Substitutions in an antibody Fv directed at a Paucilactobacillus lipoyl-binding domain-containing protein

Target sequence: MNEQQLKQLITDLAALDFVHAKIKLDDFELELERPDTTSQFTQQKQTRGDVIVVKSPMIGIFHVNEAPLQVGQRVETGMTVGQIESMKLFNEVTSPASGIVERVLCEDGQTVEYDQPLIEIREGA

Starting Fv sequence: VH: QVQLLESGAELARPGASVKLSCKASGYTFTASWMQWVRQRPGQGLEWIGAIYPLSGSTRYSQKFKGKATLTADTSSSTASMQLSSLASEDSAVYYCARKHRAAFYWGQGTSVTVSS VL: DIQMTQSPSSLSASLGGKVTITCKANQDIMMTVAWYQHKPGKGPRLLIYYADDLGSGISSRFSGSGSGRDYSFSISNLEPEDAATYYCLQLWSILATFGGGTKLEIK

A model of the two together, with the target as the first chain:
């Protein structure tokens, strides 16, 4: 790695939003650190959508869709994310937002309580 | 119409293994927990375990951990249970059952006889 | 694990009579209980589900009741074909649990 390649690497890294980075290439090692302050806090807010937690409206048994939602799958507002079986009734749970499924927190047949998180959706375009 | 067709009777020696199968039709095989239950002669029904075919996730009764292994083949809509290290107390009728809502829908049962 | 304590383990009754069988869970199972009739050589037959709902094609001589942890099952106007073993089954948990069974004999 020559001086120009190193300068370019450092320039490229500086444009990224990190607090601490360690790069190891062959016999070369570079470690960078900067204050975790205003610029990172501001950029993190701008580069991420809100996380929406879809919660159970009641105590019951959670049932997944026939084609269960998976992490990375896109969902639209009003799409069914599952059902809660409670007191002989099956109650649909729908997504309140459009976005990407970030986490799936319950499996089929799992008992759930009122307000228990079911899935997390990263809201966004 | 939901149907569960279990494999035929098995005769095995102590220490052997057997694999029982349950072929499902009439519903979405991948989206329902398949149950396994046994009844030894003169005894009550014992729940062995269940499998969710889409994910392969399994649950076992504590008594049957290490004895039973549940698998599912989604391409053939067939659930299977392998019973290992068979002993005379494993002689029983074994059922598969689909859980749907608040009920089990049963197969016809498979007899397993373990004798020396 | 949810445990189901079924009582009695056996009973004997006369034709035309009535019997009652009970199951007690060690926790609230939210009426998610079924009752089965089992005769040798056949798979178990669903009689009652959701504690008090009659299974399809099942005579109204069979009934169920209960809530929380305590559940009951009854057969009225006993007929000879009612001789069988009866089981409760909790379906609240993925780890399903049978009661110990009740053998019914008709005198």

The site combined strand residues of the target (G60, I61, E85, F90 and G109 to T111) with loop residues, including I59, V64, E66, P68, Q70, M87, K88, E107 and D108. The heavy chain mainly faced the acidic E66, E107 and D108, while the light chain covered K88 and the patch around I61. Numbering is sequential along each chain. All structures and outcomes described here were predicted by computation, and none was measured. Each variant was built on, and compared with, the best design up to that point, termed the template.

1. The first variant carried heavy-chain T28S+Y52F+L54F. T28 had hydrogen-bonded to target E66, Y52 had rested against D108, and L54 against P68. The predicted outcome for engagement of the target was an improvement, and the variant became the template. S28 still touched E66 without the hydrogen bond, while F52 additionally reached target V64 and F54 reached Q70. Broader nonpolar contact may have been responsible, although no substitution could be credited individually.

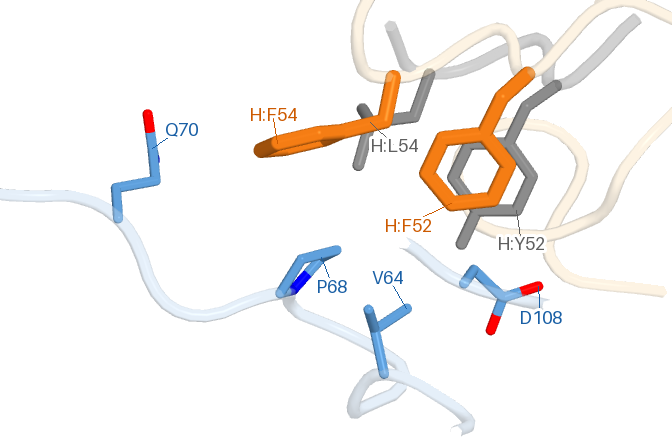
Heavy-chain Y52F+L54F beside target V64, P68, Q70 and D108, with old side chains in gray, new ones in orange and target residues in blue. Each close-up shows one of several predicted models, with close polar atoms joined by dashes; a bond that most other predictions lack is treated as absent in the text.

2. Heavy-chain F54Y was paired with light-chain M31I. F54 had lain against target P68 and Q70, whereas M31 had only grazed K88. The pair was predicted to improve binding, and both were carried forward. Y54 added a hydrogen bond to Q70, and the branched I31 settled against target M87 and K88. Either the polar bond or the closer fit could have supplied the gain.

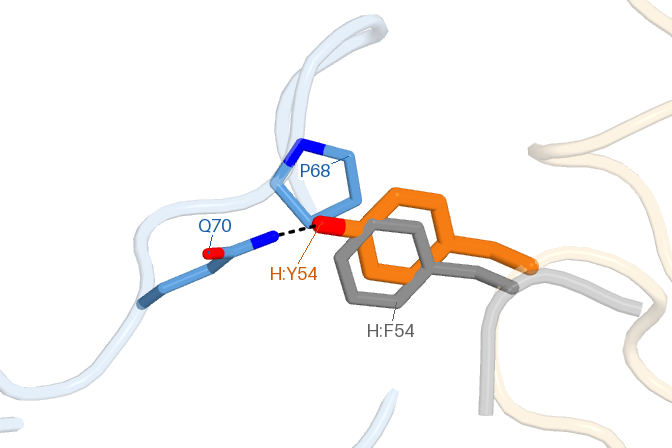
Heavy-chain F54Y with target P68 and Q70.

3. Heavy-chain W33S+light-chain I31E replaced a tryptophan hydrogen-bonded to target D108, including its backbone, and the isoleucine beside M87 and K88. Predicted binding deteriorated sharply against the template, and the complex could not be modelled reliably. Serine presumably could not span the space filled by the indole, and glutamate may have suited the methionine poorly.

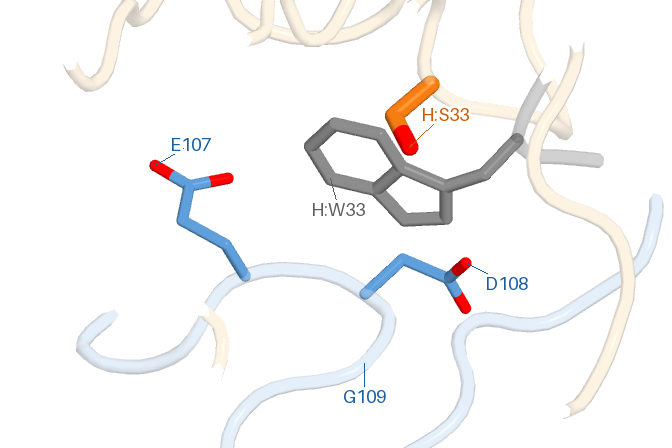
Heavy-chain W33S with target E107, D108 and G109.

4. Heavy-chain R101N was combined with light-chain Y50Q+I94Y. R101 had leaned on target F90, Y50 had hydrogen-bonded to E85 and touched K88, and I94 had covered G109. The computed verdict on binding was strongly unfavorable. No dependable binding geometry emerged, so lost surface at F90 and K88, or crowding at G109, remained conjectures.

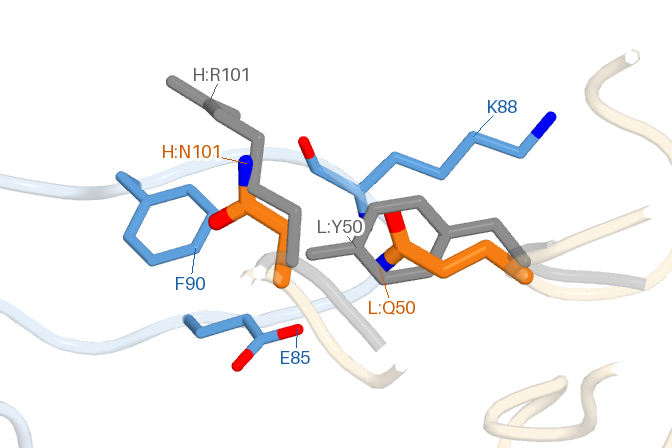
Light-chain Y50Q+heavy-chain R101N, overlaid on the template pose, with target E85, K88 and F90.

5. Light-chain I31T+D53G altered two neighbors of target K88: I31 had touched both it and M87, and D53 had formed a salt bridge with it. The prediction flagged the variant as far looser than the template. T31 retained only M87, and G53 scarcely reached the lysine. This suggested that K88 needed nonpolar cover along its stem, a countercharge at its tip, or both.

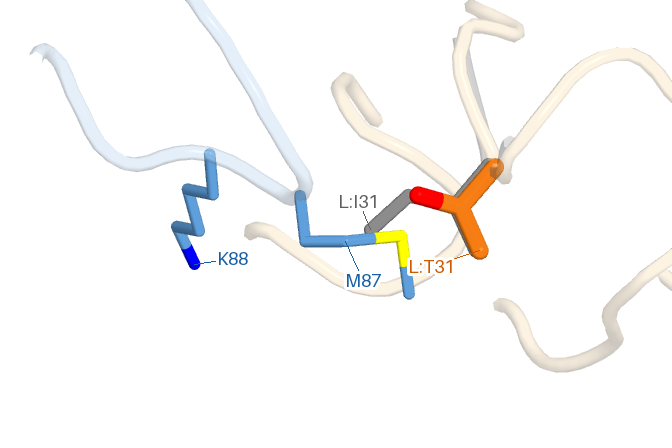
Light-chain I31T with target M87 and K88.

6. In heavy-chain Y54H+light-chain W92M, the tyrosine had contacted target P68 and Q70, and the tryptophan had spread over I59, G60, I61 and T111. The variant was predicted to engage the target much less strongly than the template. H54 kept only P68 and M92 only I61, and a new contact between light-chain M30 and target I59 did not compensate. A flexible methionine probably made a poor replacement for a flat ring over the glycine-containing strand.

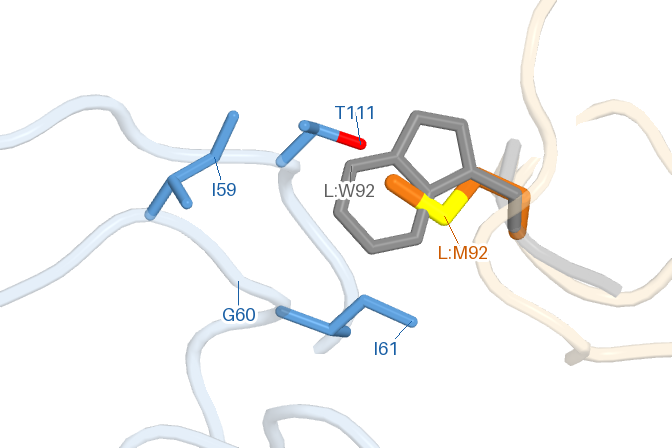
Light-chain W92M with target I59, G60, I61 and T111.

7. Light-chain D53E+I94R lengthened the aspartate paired with target K88 and replaced the isoleucine over G109. The modelled outcome was a loss of engagement. E53 preserved the salt bridge, while R94 formed another with target E107 and touched G109 and Q110. Apart from light-chain M30 leaving target M87, the contacts offered little explanation.

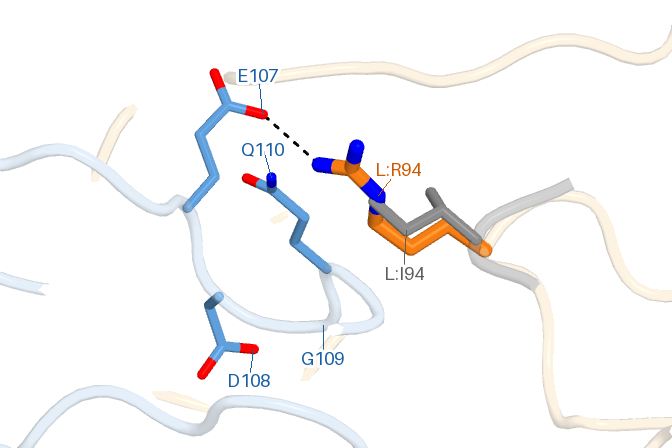
Light-chain I94R with target E107, D108, G109 and Q110.

8. Heavy-chain R59N accompanied light-chain Y50W+D52Y. R59 and D52 had formed salt bridges with target E107 and K88, respectively, and Y50 had hydrogen-bonded to E85. The combination was predicted to impair binding severely, and its placement on the target was uncertain. Removing complementary charges while adding bulk near K88 was a plausible cause.

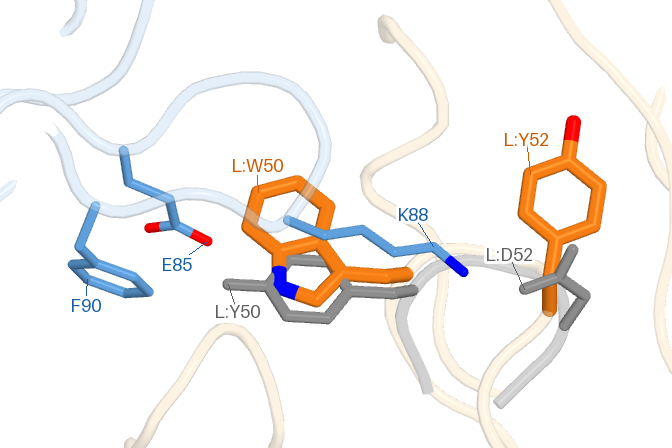
Light-chain Y50W+D52Y, overlaid on the template pose, with target E85, K88 and F90.

9. Heavy-chain Y54E+S57R exchanged the ring against target P68 and Q70, and a serine at the edge of contact with E107. Predicted binding declined relative to the template. R57 gained a salt bridge to E107, but E54 lost Q70. The new ion pair apparently did not offset replacing a ring with a carboxylate near an already acidic surface.

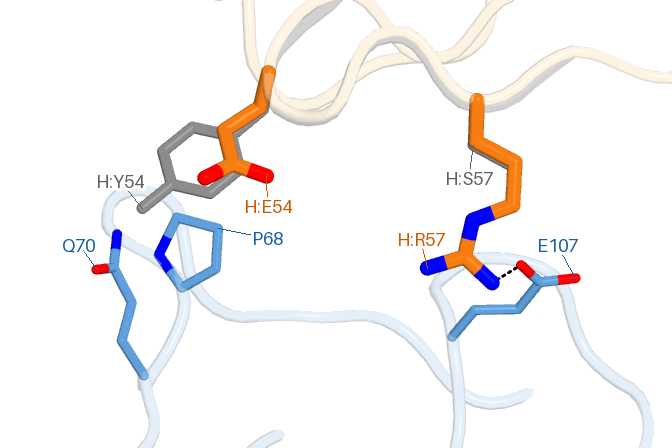
Heavy-chain Y54E+S57R, with the template overlaid on the new pose, beside target P68, Q70 and E107.

10. Heavy-chain A31V+Y54F enlarged an alanine touching target E66 and removed the hydroxyl bonded to Q70. Here the computed verdict on binding was favorable, and the variant became the template. V31 reached target V64 and P68 as well as E66, F54 stayed against P68 and Q70, and heavy-chain S28 now hydrogen-bonded to E66. Valine probably filled a nonpolar gap, and the hydrogen bond to Q70 appeared dispensable.

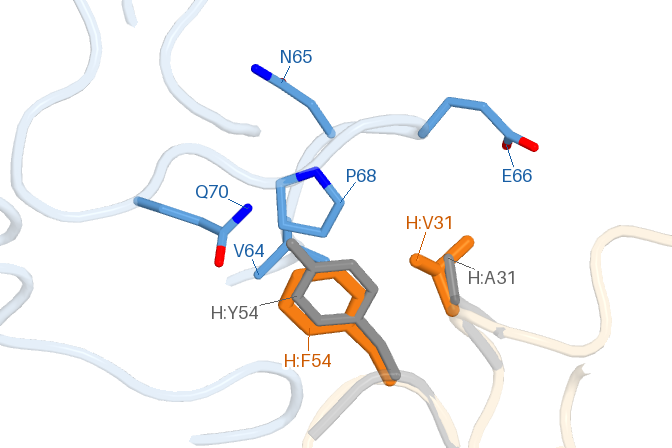
Heavy-chain A31V+Y54F with target V64, N65, E66, P68 and Q70.

11. Heavy-chain R101N+light-chain W92E replaced the arginine against target F90 and the tryptophan over I59 to I61 and T111. This variant was modelled as much looser than the template, with no credible docked arrangement. A charge on that largely nonpolar patch would be costly to bury, although R101N, shared with variant 4, could also have been responsible.

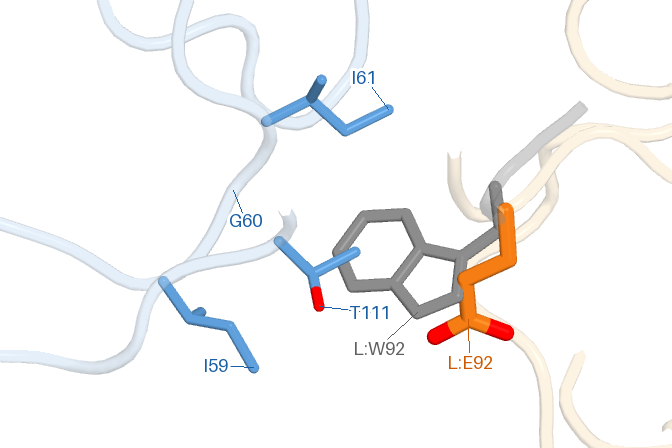
Light-chain W92E, overlaid on the template pose, with target I59, G60, I61 and T111.

12. Heavy-chain F54L was joined by light-chain Y50F+D52R. F54 had covered target P68 and Q70, Y50 had hydrogen-bonded to E85, and D52 had paired with K88. The variant was expected to engage the target far less strongly than the template, and its pose was unresolved. Arginine would likely repel K88, and phenylalanine lacked the hydroxyl for E85. Leucine at heavy-chain 54 had been compatible with the starting complex, making it a less likely cause.

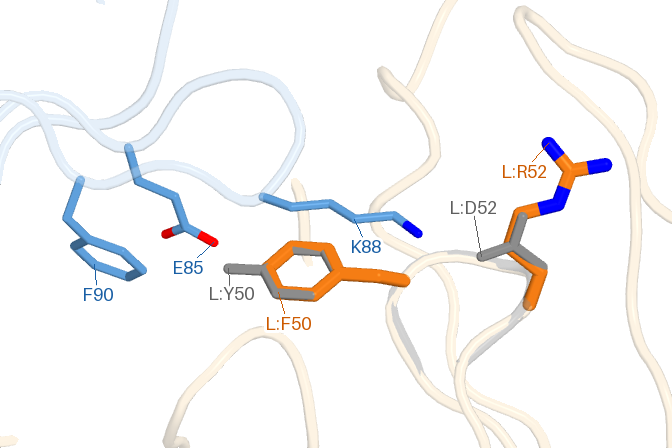
Light-chain Y50F+D52R, overlaid on the template pose, with target E85, K88 and F90.

13. Heavy-chain F52Y+light-chain M30L modified a phenylalanine against target V64 and D108 and a methionine against M87. The predicted outcome was a large loss of engagement. L30 still touched M87, but heavy-chain Y52 and V31 both lost target V64, and S28 lost its hydrogen bond to E66. As tyrosine had also missed V64 in the starting design, its hydroxyl may have hindered close approach, though M30L could not be excluded.

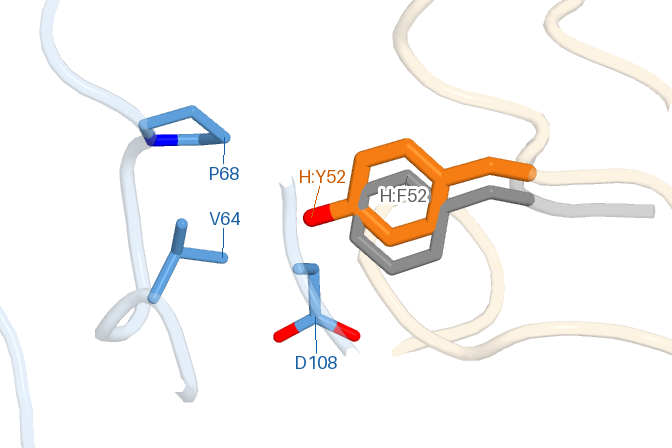
Heavy-chain F52Y with target V64, P68 and D108.

14. Heavy-chain S28T+V31A+F54Y restored earlier residues. S28 had hydrogen-bonded to target E66, V31 had touched V64, E66 and P68, and F54 had covered P68 and Q70. These reversions were predicted to impair binding, and the template was kept. T28 and Y54 hydrogen-bonded to E66 and Q70, respectively, but A31 merely brushed E66. As in variant 10, nonpolar filling seemed to matter more than an extra hydrogen bond.

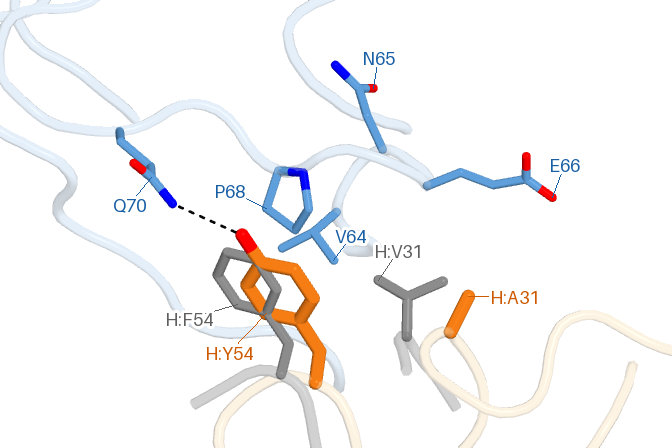
Heavy-chain F54Y+V31A with target V64, N65, E66, P68 and Q70.

The best design overall was variant 10, which carried heavy-chain T28S+A31V+Y52F+L54F and light-chain M31I. It was predicted to bind far better than the starting Fv, with a confidently modelled interface.

Final Fv sequence: VH: QVQLLESGAELARPGASVKLSCKASGYSFTVSWMQWVRQRPGQGLEWIGAIFPFSGSTRYSQKFKGKATLTADTSSSTASMQLSSLASEDSAVYYCARKHRAAFYWGQGTSVTVSS VL: DIQMTQSPSSLSASLGGKVTITCKANQDIMITVAWYQHKPGKGPRLLIYYADDLGSGISSRFSGSGSGRDYSFSISNLEPEDAATYYCLQLWSILATFGGGTKLEIK

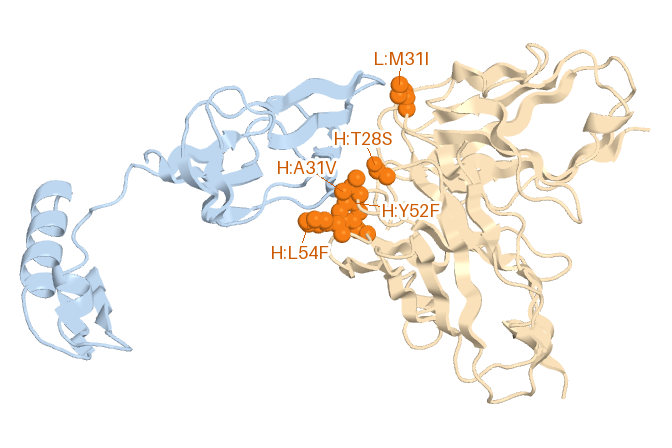
The final complex, with the target in pale blue, the binder in pale orange and side chains differing from the start as orange spheres.

Because substitutions were always combined, preferences at single positions remained inferences. On the heavy chain, the predictions favored nonpolar cover of target V64 and P68, from valine at 31, phenylalanine at 52 and phenylalanine or tyrosine at 54. They also favored retaining W33 at target D108, R59 at E107 and R101 against F90. On the light chain, they favored W92 over the target's I59 to I61 patch, I94 over G109, M30 and I31 against M87, Y50 bonded to E85, and the acidic D52 and D53 around K88. The changes to avoid were smaller or charged replacements for the interface aromatics and removal or reversal of the charges facing K88. Additional salt bridges to target E107 appeared only in variants with weaker predicted binding.